The surface this nanobody covers consists mainly of a short strand and the loops around it, toward the C-terminal end of the target sequence. The target is Brassinosteroid insensitive 1-associated receptor kinase 1, from Pentapetalae, and the sequence may represent just one domain of it. Every structure and change in binding described here is computed, and none is measured.

Target sequence: MLNLGNNNLSGTIPNSIGFLADLQSLNLYGNKFSGQIPFSIQNCTQLVKLDLSSNNLDGSVPTWIGTSLSKLKFLILRSNKLSGEISSALCQLSSLQILDLSDNRFTGIIPWCVTISLQ

Starting nanobody: EVQLVESGGGLVQPGGSLRLSCAASGRLPDTWNGGWFRQAPGKGRELVASISWDGRSTYYPDSVEGRFTISRDNAKRMVYLQMNSLRAEDTAVYYCAAIEILGRGTFRFYWGQGTQVTVSS

Predicted starting complex, target first:
Amino acid sequence: MLNLGNNNLSGTIPNSIGFLADLQSLNLYGNKFSGQIPFSIQNCTQLVKLDLSSNNLDGSVPTWIGTSLSKLKFLILRSNKLSGEISSALCQLSSLQILDLSDNRFTGIIPWCVTISLQ
Amino acid sequence: EVQLVESGGGLVQPGGSLRLSCAASGRLPDTWNGGWFRQAPGKGRELVASISWDGRSTYYPDSVEGRFTISRDNAKRMVYLQMNSLRAEDTAVYYCAAIEILGRGTFRFYWGQGTQVTVSS
Repeated sequence: MLNLGNNNLSGTIPNSIGFLADLQSLNLYGNKFSGQIPFSIQNCTQLVKLDLSSNNLDGSVPTWIGTSLSKLKFLILRSNKLSGEISSALCQLSSLQILDLSDNRFTGIIPWCVTISLQ
Repeated sequence: EVQLVESGGGLVQPGGSLRLSCAASGRLPDTWNGGWFRQAPGKGRELVASISWDGRSTYYPDSVEGRFTISRDNAKRMVYLQMNSLRAEDTAVYYCAAIEILGRGTFRFYWGQGTQVTVSS
């Protein structure tokens, strides 16, 4: 578990986090992180919870979250600056229990597994 | 304590039909979307049909469009999948899902345990 929630951390989320391949919970909520969700998180294939909420993250939700993080139960990305369309790859998350994408800048049709418009 | 129980799977010849049923029980608000997913051996799980909570919107991927039909009966808390013109490629475990809408952009997922569909001659 790595929990750095509710701190004043800023800059980008470091790619070195991907070296924590056995990580089951990553909580970086409530900081000032910017930039995109780093590609290296796809190496953390044991993740059950990914909470990056309440930051300044931008870009789209990466497709590898759906394809590589098959054990995710909780994907919490609320209150960021994420944009673009939500990939149908998220529907591959067969263990998913909570998906929270609220308070972002997403557009378009939400994938079939959630069937709502976020605009 | 929400439970989804699938039924209706089995062995069928190519070109045949099956109807899957999913019974939802437990504490669900009225606003839940229904879905059917499948997973073939060695492959990822994929959506095959979804239906909105009020039944007014449906979605099908190209691989099943025109062959599969999702429907629901909210009084009985059932979701159905009619599968026609079945092919060997449709062989998979089929899972029912209920997607509870907790708010704009927030969703809770419930999954059934699956029912096997096998299409072979």

Numbering runs sequentially along each chain, without an antibody scheme. Each trial is compared with the parent, the best design up to that point.

At the start, the binder's CDR3 lies along the target strand. Binder G105, F107 and F109 form backbone hydrogen bonds with target L101, L99 and Q97, respectively. Nearby, binder F37 rests against target C113, and binder L47 and Y59 against target W112.

## Trial 1

Q: Do the binder replacements L102M, G105R and F107H bring about stronger binding than the parent's?

A: No, predicted binding weakens greatly, and the parent stays. In the parent, binder G105 and F107 pair with the target strand, F107 also rests on target L99 and V114, and binder L102 only grazes target I98. The variant has no reliable modelled position, so its contacts are unknown. A polar histidine and a charged arginine may suit this greasy surface poorly, but their effects cannot be separated.

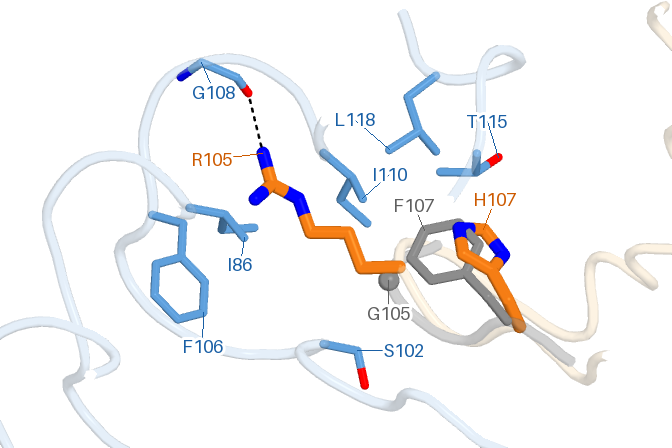
Binder replacements F107H and G105R near target I86, F106, I110 and L118, with old side chains in gray, new ones in orange and target residues in blue. Only one of the repeated predictions is pictured each time, with dashes for its possible hydrogen bonds; a bond that most other predictions lack is treated as absent in the text.

## Trial 2

Q: Are L102T and R104F worth making in the binder?

A: Probably not; binding is predicted to fall, and neither is kept. The parent's R104 lies against target Q119 and hydrogen-bonds to its backbone, which a phenylalanine side chain cannot do. That may matter more than the light touch of binder L102 on target I98, though the variant's placement is too uncertain to tell.

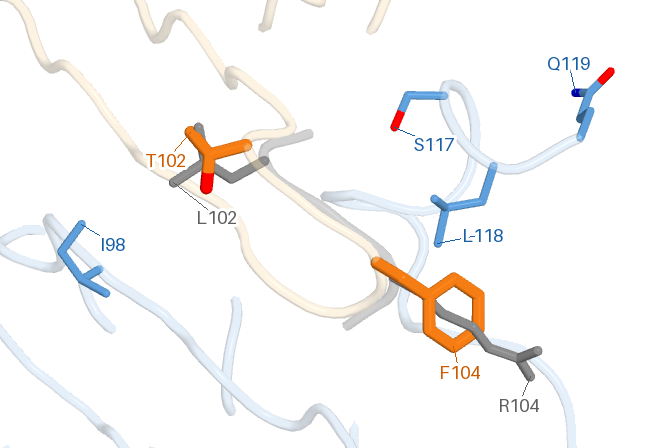
Binder replacements R104F and L102T with target I98, S117, L118 and Q119.

## Trial 3

Q: Does the variant with S50M, I101Y and L102V bind the target more tightly than the parent does?

A: No, it is predicted to bind far less tightly and is dropped. Binder S50 and I101 have no consistent contact with the target in the parent, and L102 has very little. The variant cannot be placed with confidence, and the old contacts do not explain the loss.

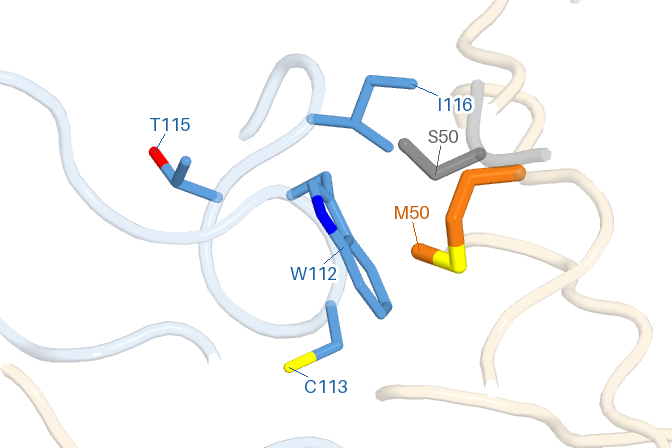
Binder replacement S50M with target W112, C113, T115 and I116.

## Trial 4

Q: Is complex formation favored or disfavored by I99E and F109G?

A: Strongly disfavored, by prediction, so the parent stands. Binder F109 nestles among target L96, Q97, L99 and V114, and glycine removes that whole side chain. I99E puts a charge where the binder brushes target C113 and V114. No dependable arrangement emerges for the variant, and either replacement could be responsible.

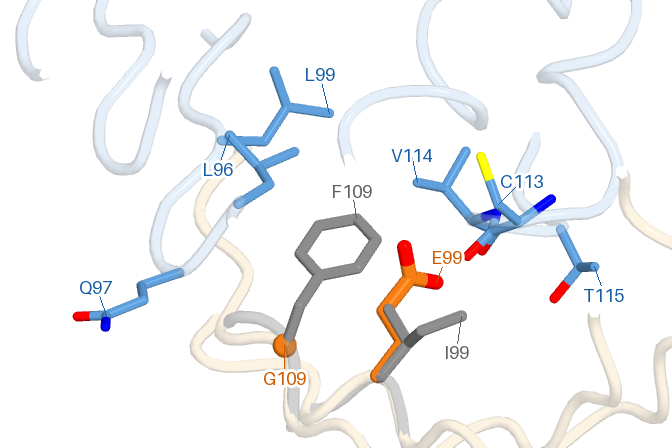
Binder replacements F109G and I99E near target L96, Q97, L99, C113 and V114, with the variant laid onto the parent's pose.

## Trial 5

Q: With R104Y, F107Q and R108T, is binding stronger or weaker?

A: Much weaker, as modelled, and none is kept. In the parent, binder R104 holds target Q119, F107 covers target L99 and V114, and R108 lies on target I98. The new contacts are unknown because the complex is uncertain. Losing nonpolar surface at binder 107 is a plausible cause, though all three replacements disturb existing contacts.

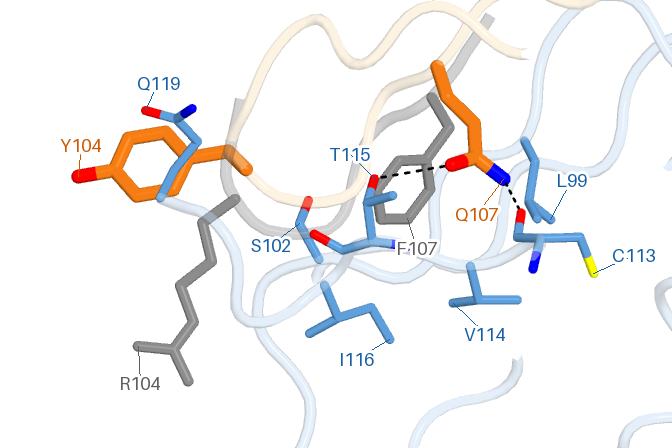
Binder replacements F107Q and R104Y with target L99, V114, T115 and Q119.

## Trial 6

Q: Does S50M alone bring about stronger binding than the parent's?

A: No; predicted binding roughly matches the parent's, and the parent is retained. The short serine in the binder's CDR2 makes no lasting contact, whereas methionine reaches target I116. The two nonpolar side chains are compatible, but their contact alone brings no clear gain. This also suggests that the loss in trial 3 involves I101Y or L102V.

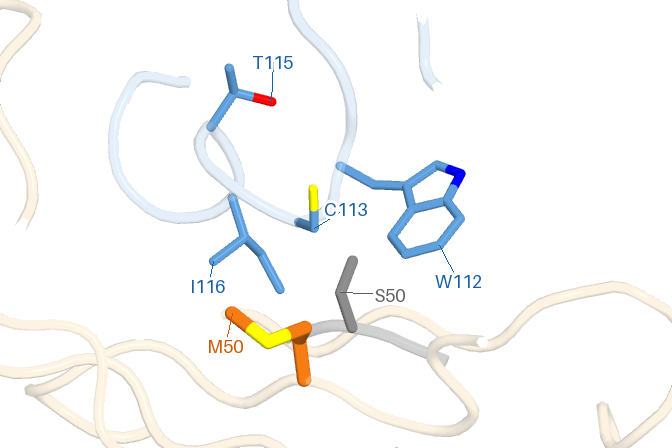
Binder replacement S50M beside target W112, C113, T115 and I116.

## Trial 7

Q: What about S50M, G105L and F109Y together: are they worth it?

A: Probably, yes. A large gain in binding is predicted, and this variant becomes the parent. Binder L105 keeps glycine's backbone bond to target L101 and adds a side chain that settles against target I86, L101 and I110. Binder Y109 stays on target L96 and Q97, trading the phenylalanine's contacts with target L99 and V114 for a hydrogen bond to the backbone of target C113. Binder M50 again reaches target I116, while binder F107 loses its side-chain contact with target L99.

Covering the hydrophobic patch with leucine is an attractive explanation. S50M does little alone, but the shares of G105L and F109Y remain unresolved.

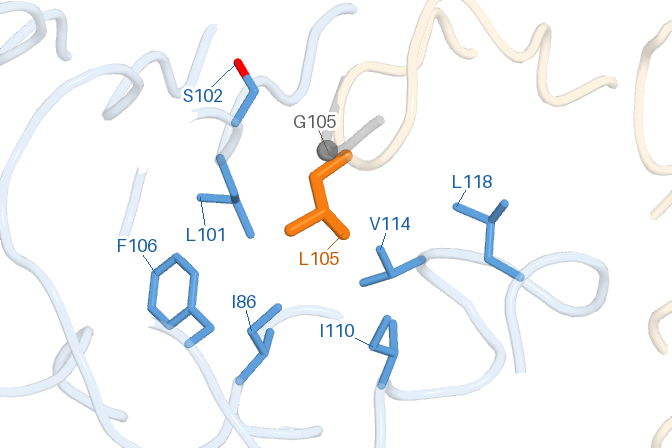
Binder replacement G105L with target I86, L101, F106 and I110.

## Trial 8

Q: Does the Y109K variant bind the target more tightly than the parent does?

A: No, far less tightly in the prediction, so tyrosine stays. Lysine preserves the backbone pairing with target Q97 but gives up the ring's packing on target L96 and Q97 and the bond to target C113. Binder F107 regains target L99, while binder L47 and M50 lose their contacts with target C113 and I116, respectively. Backbone pairing alone appears insufficient here, and a flexible, charged chain seems a poor substitute for the ring.

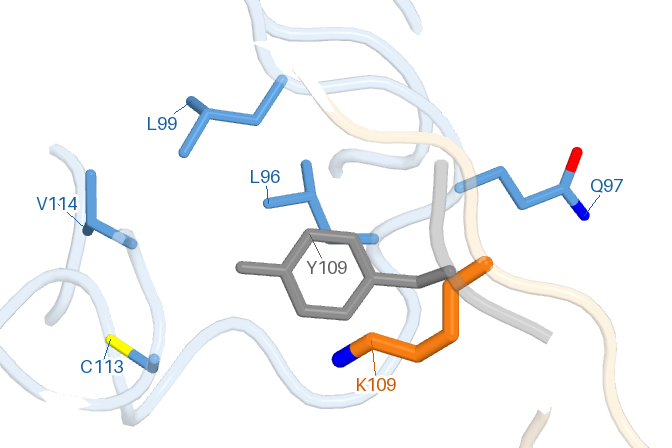
Binder replacement Y109K with target L96, Q97, L99, C113 and V114.

## Trial 9

Q: Do M50V, S52F and F107I favor or disfavor the complex?

A: They are predicted to disfavor it heavily and are discarded. Binder V50 still meets target I116, and F52 lies against target I116 and Q119, where serine only skims I116. Binder I107 keeps the strand pairing and the contact with target V114 but shifts from target T115 to S117. Binder I99 gains target I116, and binder L47 loses target C113. Shape may matter more than added hydrophobic contact, although no single replacement can be blamed.

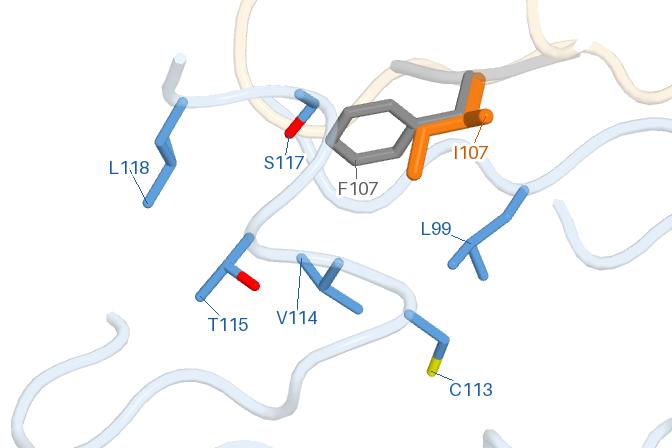
Binder replacement F107I with target L99, V114, T115 and S117.

## Trial 10

Q: Which word fits binding with N33D, stronger or weaker?

A: Stronger, according to the prediction, and the variant becomes the parent. In the outgoing parent, this CDR1 asparagine simply rests on target I116. Aspartate keeps that contact and forms hydrogen bonds with target T115 and S117 and with the backbone of I116 and S117. A compact carboxylate accepts bonds well from hydroxyls and backbone amides, which probably explains the gain. Binder M50 also picks up target T115, and binder F107 returns to target L99.

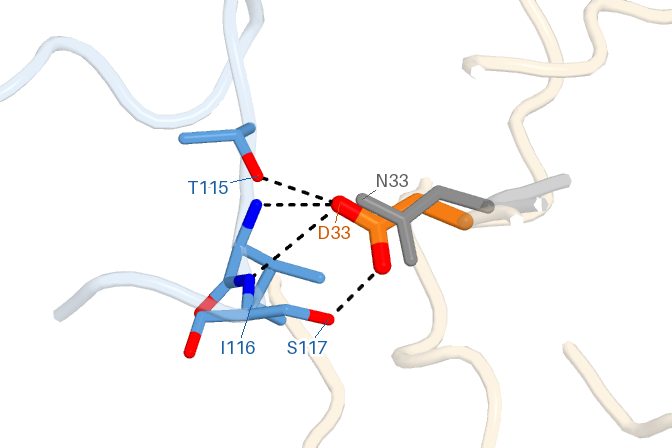
Binder replacement N33D with target T115, I116 and S117.

## Trial 11

Q: Does L105E bring about stronger binding than the parent's?

A: No, computed binding weakens, and leucine stays. Glutamate retains both the backbone bond and the packing with target L101 but loses target I86 and I110. New contacts from binder W53 to target S117 and binder I101 to target L118 evidently do not compensate. This single replacement supports the idea that the patch prefers a nonpolar side chain.

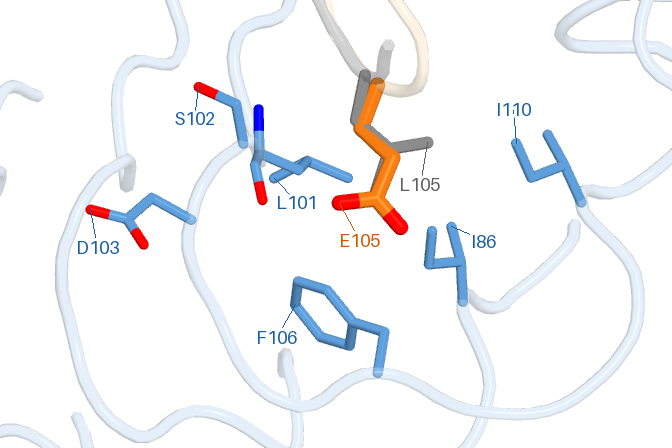
Binder replacement L105E with target I86, L101, F106 and I110.

## Trial 12

Q: Is it worth introducing D33Y, I51M and F107L?

A: Probably not; binding is predicted to fall steeply, and the parent is unchanged. Binder Y33 touches target I116 but makes none of aspartate's hydrogen bonds, and M51 loses isoleucine's faint contact with that residue. Binder L107 keeps the strand pairing and target V114, but exchanges packing on target L99, T115 and L118 for I116 and S117. Binder F37 and L47 also come away from target C113. The replacements at 33 and 107 are both plausible causes.

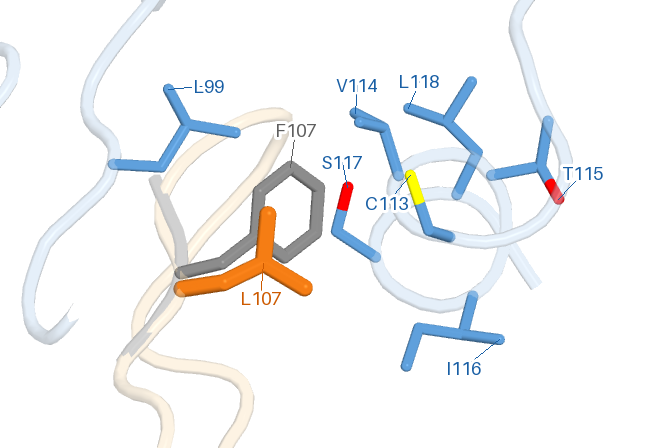
Binder replacement F107L with target L99, V114, T115, I116, S117 and L118.

## Trial 13

Q: Does the S52T variant bind the target more tightly than the parent does?

A: No, it is expected to bind about as tightly, so the parent remains. Threonine's extra methyl group turns a glancing contact with target I116 into real packing, and binder I101 gains target L118. However, binder D33 loses its bonds to target T115 and to the backbone of I116 and S117. The gains and losses may cancel.

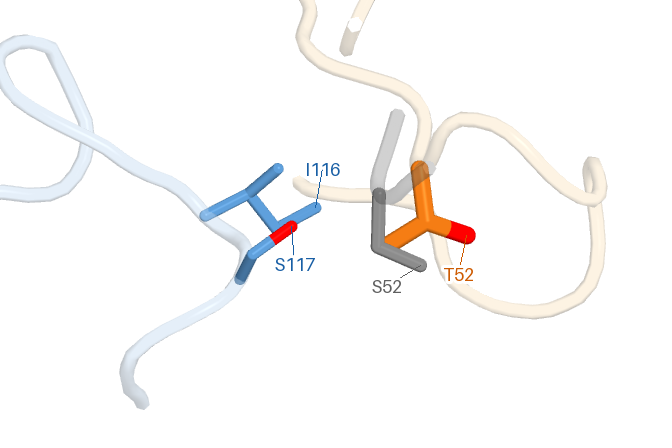
Binder replacement S52T with target I116 and S117.

## Trial 14

Q: Is complex formation favored or disfavored by I99K and F107Y?

A: Sharply disfavored in the model, and both are dropped. Binder K99 brings a charge near target W112 through T115 while touching them only lightly, much as isoleucine touches C113 and V114. Binder Y107 keeps the strand pairing and adds a hydrogen bond to the backbone of target V114, but stops packing on target L99, T115 and L118. Binder D33 loses its hold on target T115 and I116. Added polarity at either position may unsettle this region.

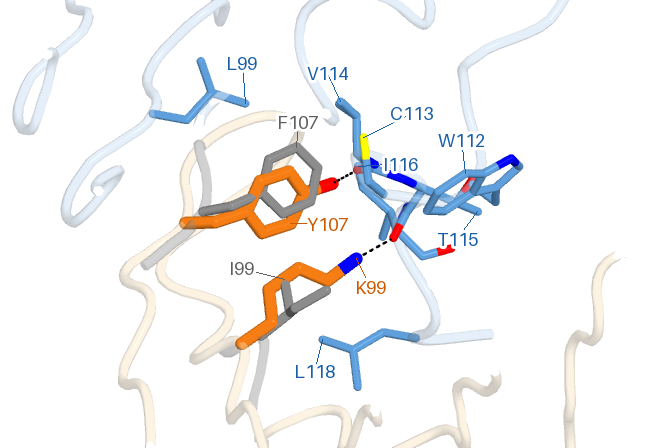
Binder replacements F107Y and I99K with target L99, W112, C113, V114, T115 and L118.

## Trial 15

Q: Stronger or weaker: how does the variant with D33W and R108S bind?

A: Far weaker binding is predicted, and neither is adopted. Binder W33 rests on target I116 without aspartate's hydrogen bonds. Binder S108 only brushes target Q97 and I98, where arginine's long chain lies against I98. Binder M50 and S57 also lose contact with target T115 and I116, respectively. As in trial 12, a bulky ring at 33 accompanies a loss, but neither trial tests it alone.

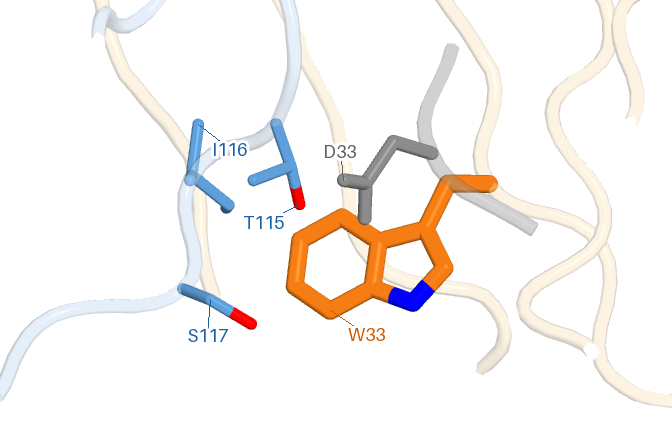
Binder replacement D33W with target T115, I116 and S117.

## Trial 16

Q: Do S52T and I101V together bring about stronger binding than the parent's?

A: Yes, stronger binding is predicted, and both are carried forward. Binder T52 packs against target I116 and binder D33 sheds the same bonds as in trial 13. Binder V101, like isoleucine, only skims target T115 and S117. New hydrogen bonds link binder R45 to target Q92 and binder T106 to target S102.

Since S52T alone changes little, I101V appears to make the difference, at least alongside threonine. Its own contacts do not explain why; the smaller side chain may let CDR3 settle differently.

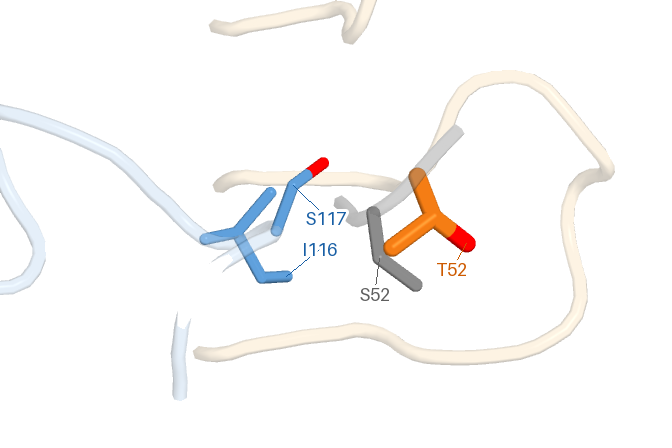
Binder replacement S52T beside target I116 and S117.

## What the target wants

The best design comes from trial 16 and carries N33D, S50M, S52T, I101V, G105L and F109Y. Its interface is modelled with confidence, and its predicted binding is far stronger than the starting nanobody's.

Final nanobody: EVQLVESGGGLVQPGGSLRLSCAASGRLPDTWDGGWFRQAPGKGRELVAMITWDGRSTYYPDSVEGRFTISRDNAKRMVYLQMNSLRAEDTAVYYCAAIEVLGRLTFRYYWGQGTQVTVSS

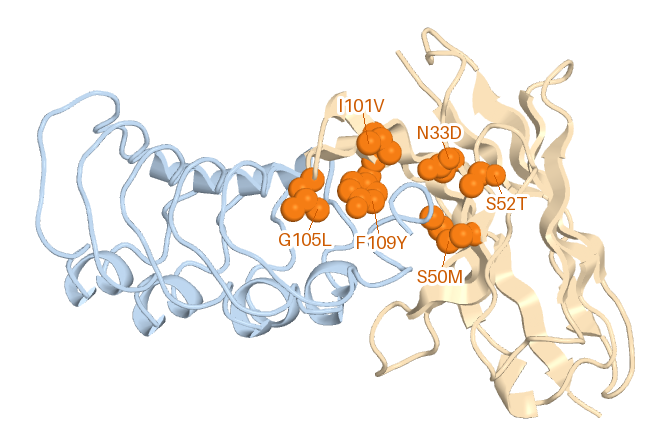
The whole final complex, with the target in pale blue, the binder in pale orange and the side chains that differ from the start as orange spheres.

The predictions favor a CDR3 that pairs with the target backbone at Q97, L99 and L101 and covers the neighboring hydrophobic surface. That means leucine at binder 105 for target I86, L101 and I110, phenylalanine at binder 107 for target L99, V114, T115 and L118, and an aromatic ring, here tyrosine, at binder 109 for target L96 and Q97. Binder T106 adds hydrogen bonds to target D100 and S102, R108 covers target I98, and framework F37, L47 and Y59 cover target W112 and C113.

Around target T115 to S117, the predictions favor a small hydrogen-bond acceptor, aspartate, at binder 33, though only its bond to S117 survives in the final design. Methionine at binder 50 and threonine at 52 fit against target I116 without helping alone, and valine at binder 101 is favored in combination with that threonine.

The clearest things to avoid are glutamate at binder 105 and lysine at 109, each predicted to weaken binding by itself. Bulky rings at binder 33, charges at 99 and any departure from phenylalanine at 107 also look unfavorable, though they appear only alongside other replacements.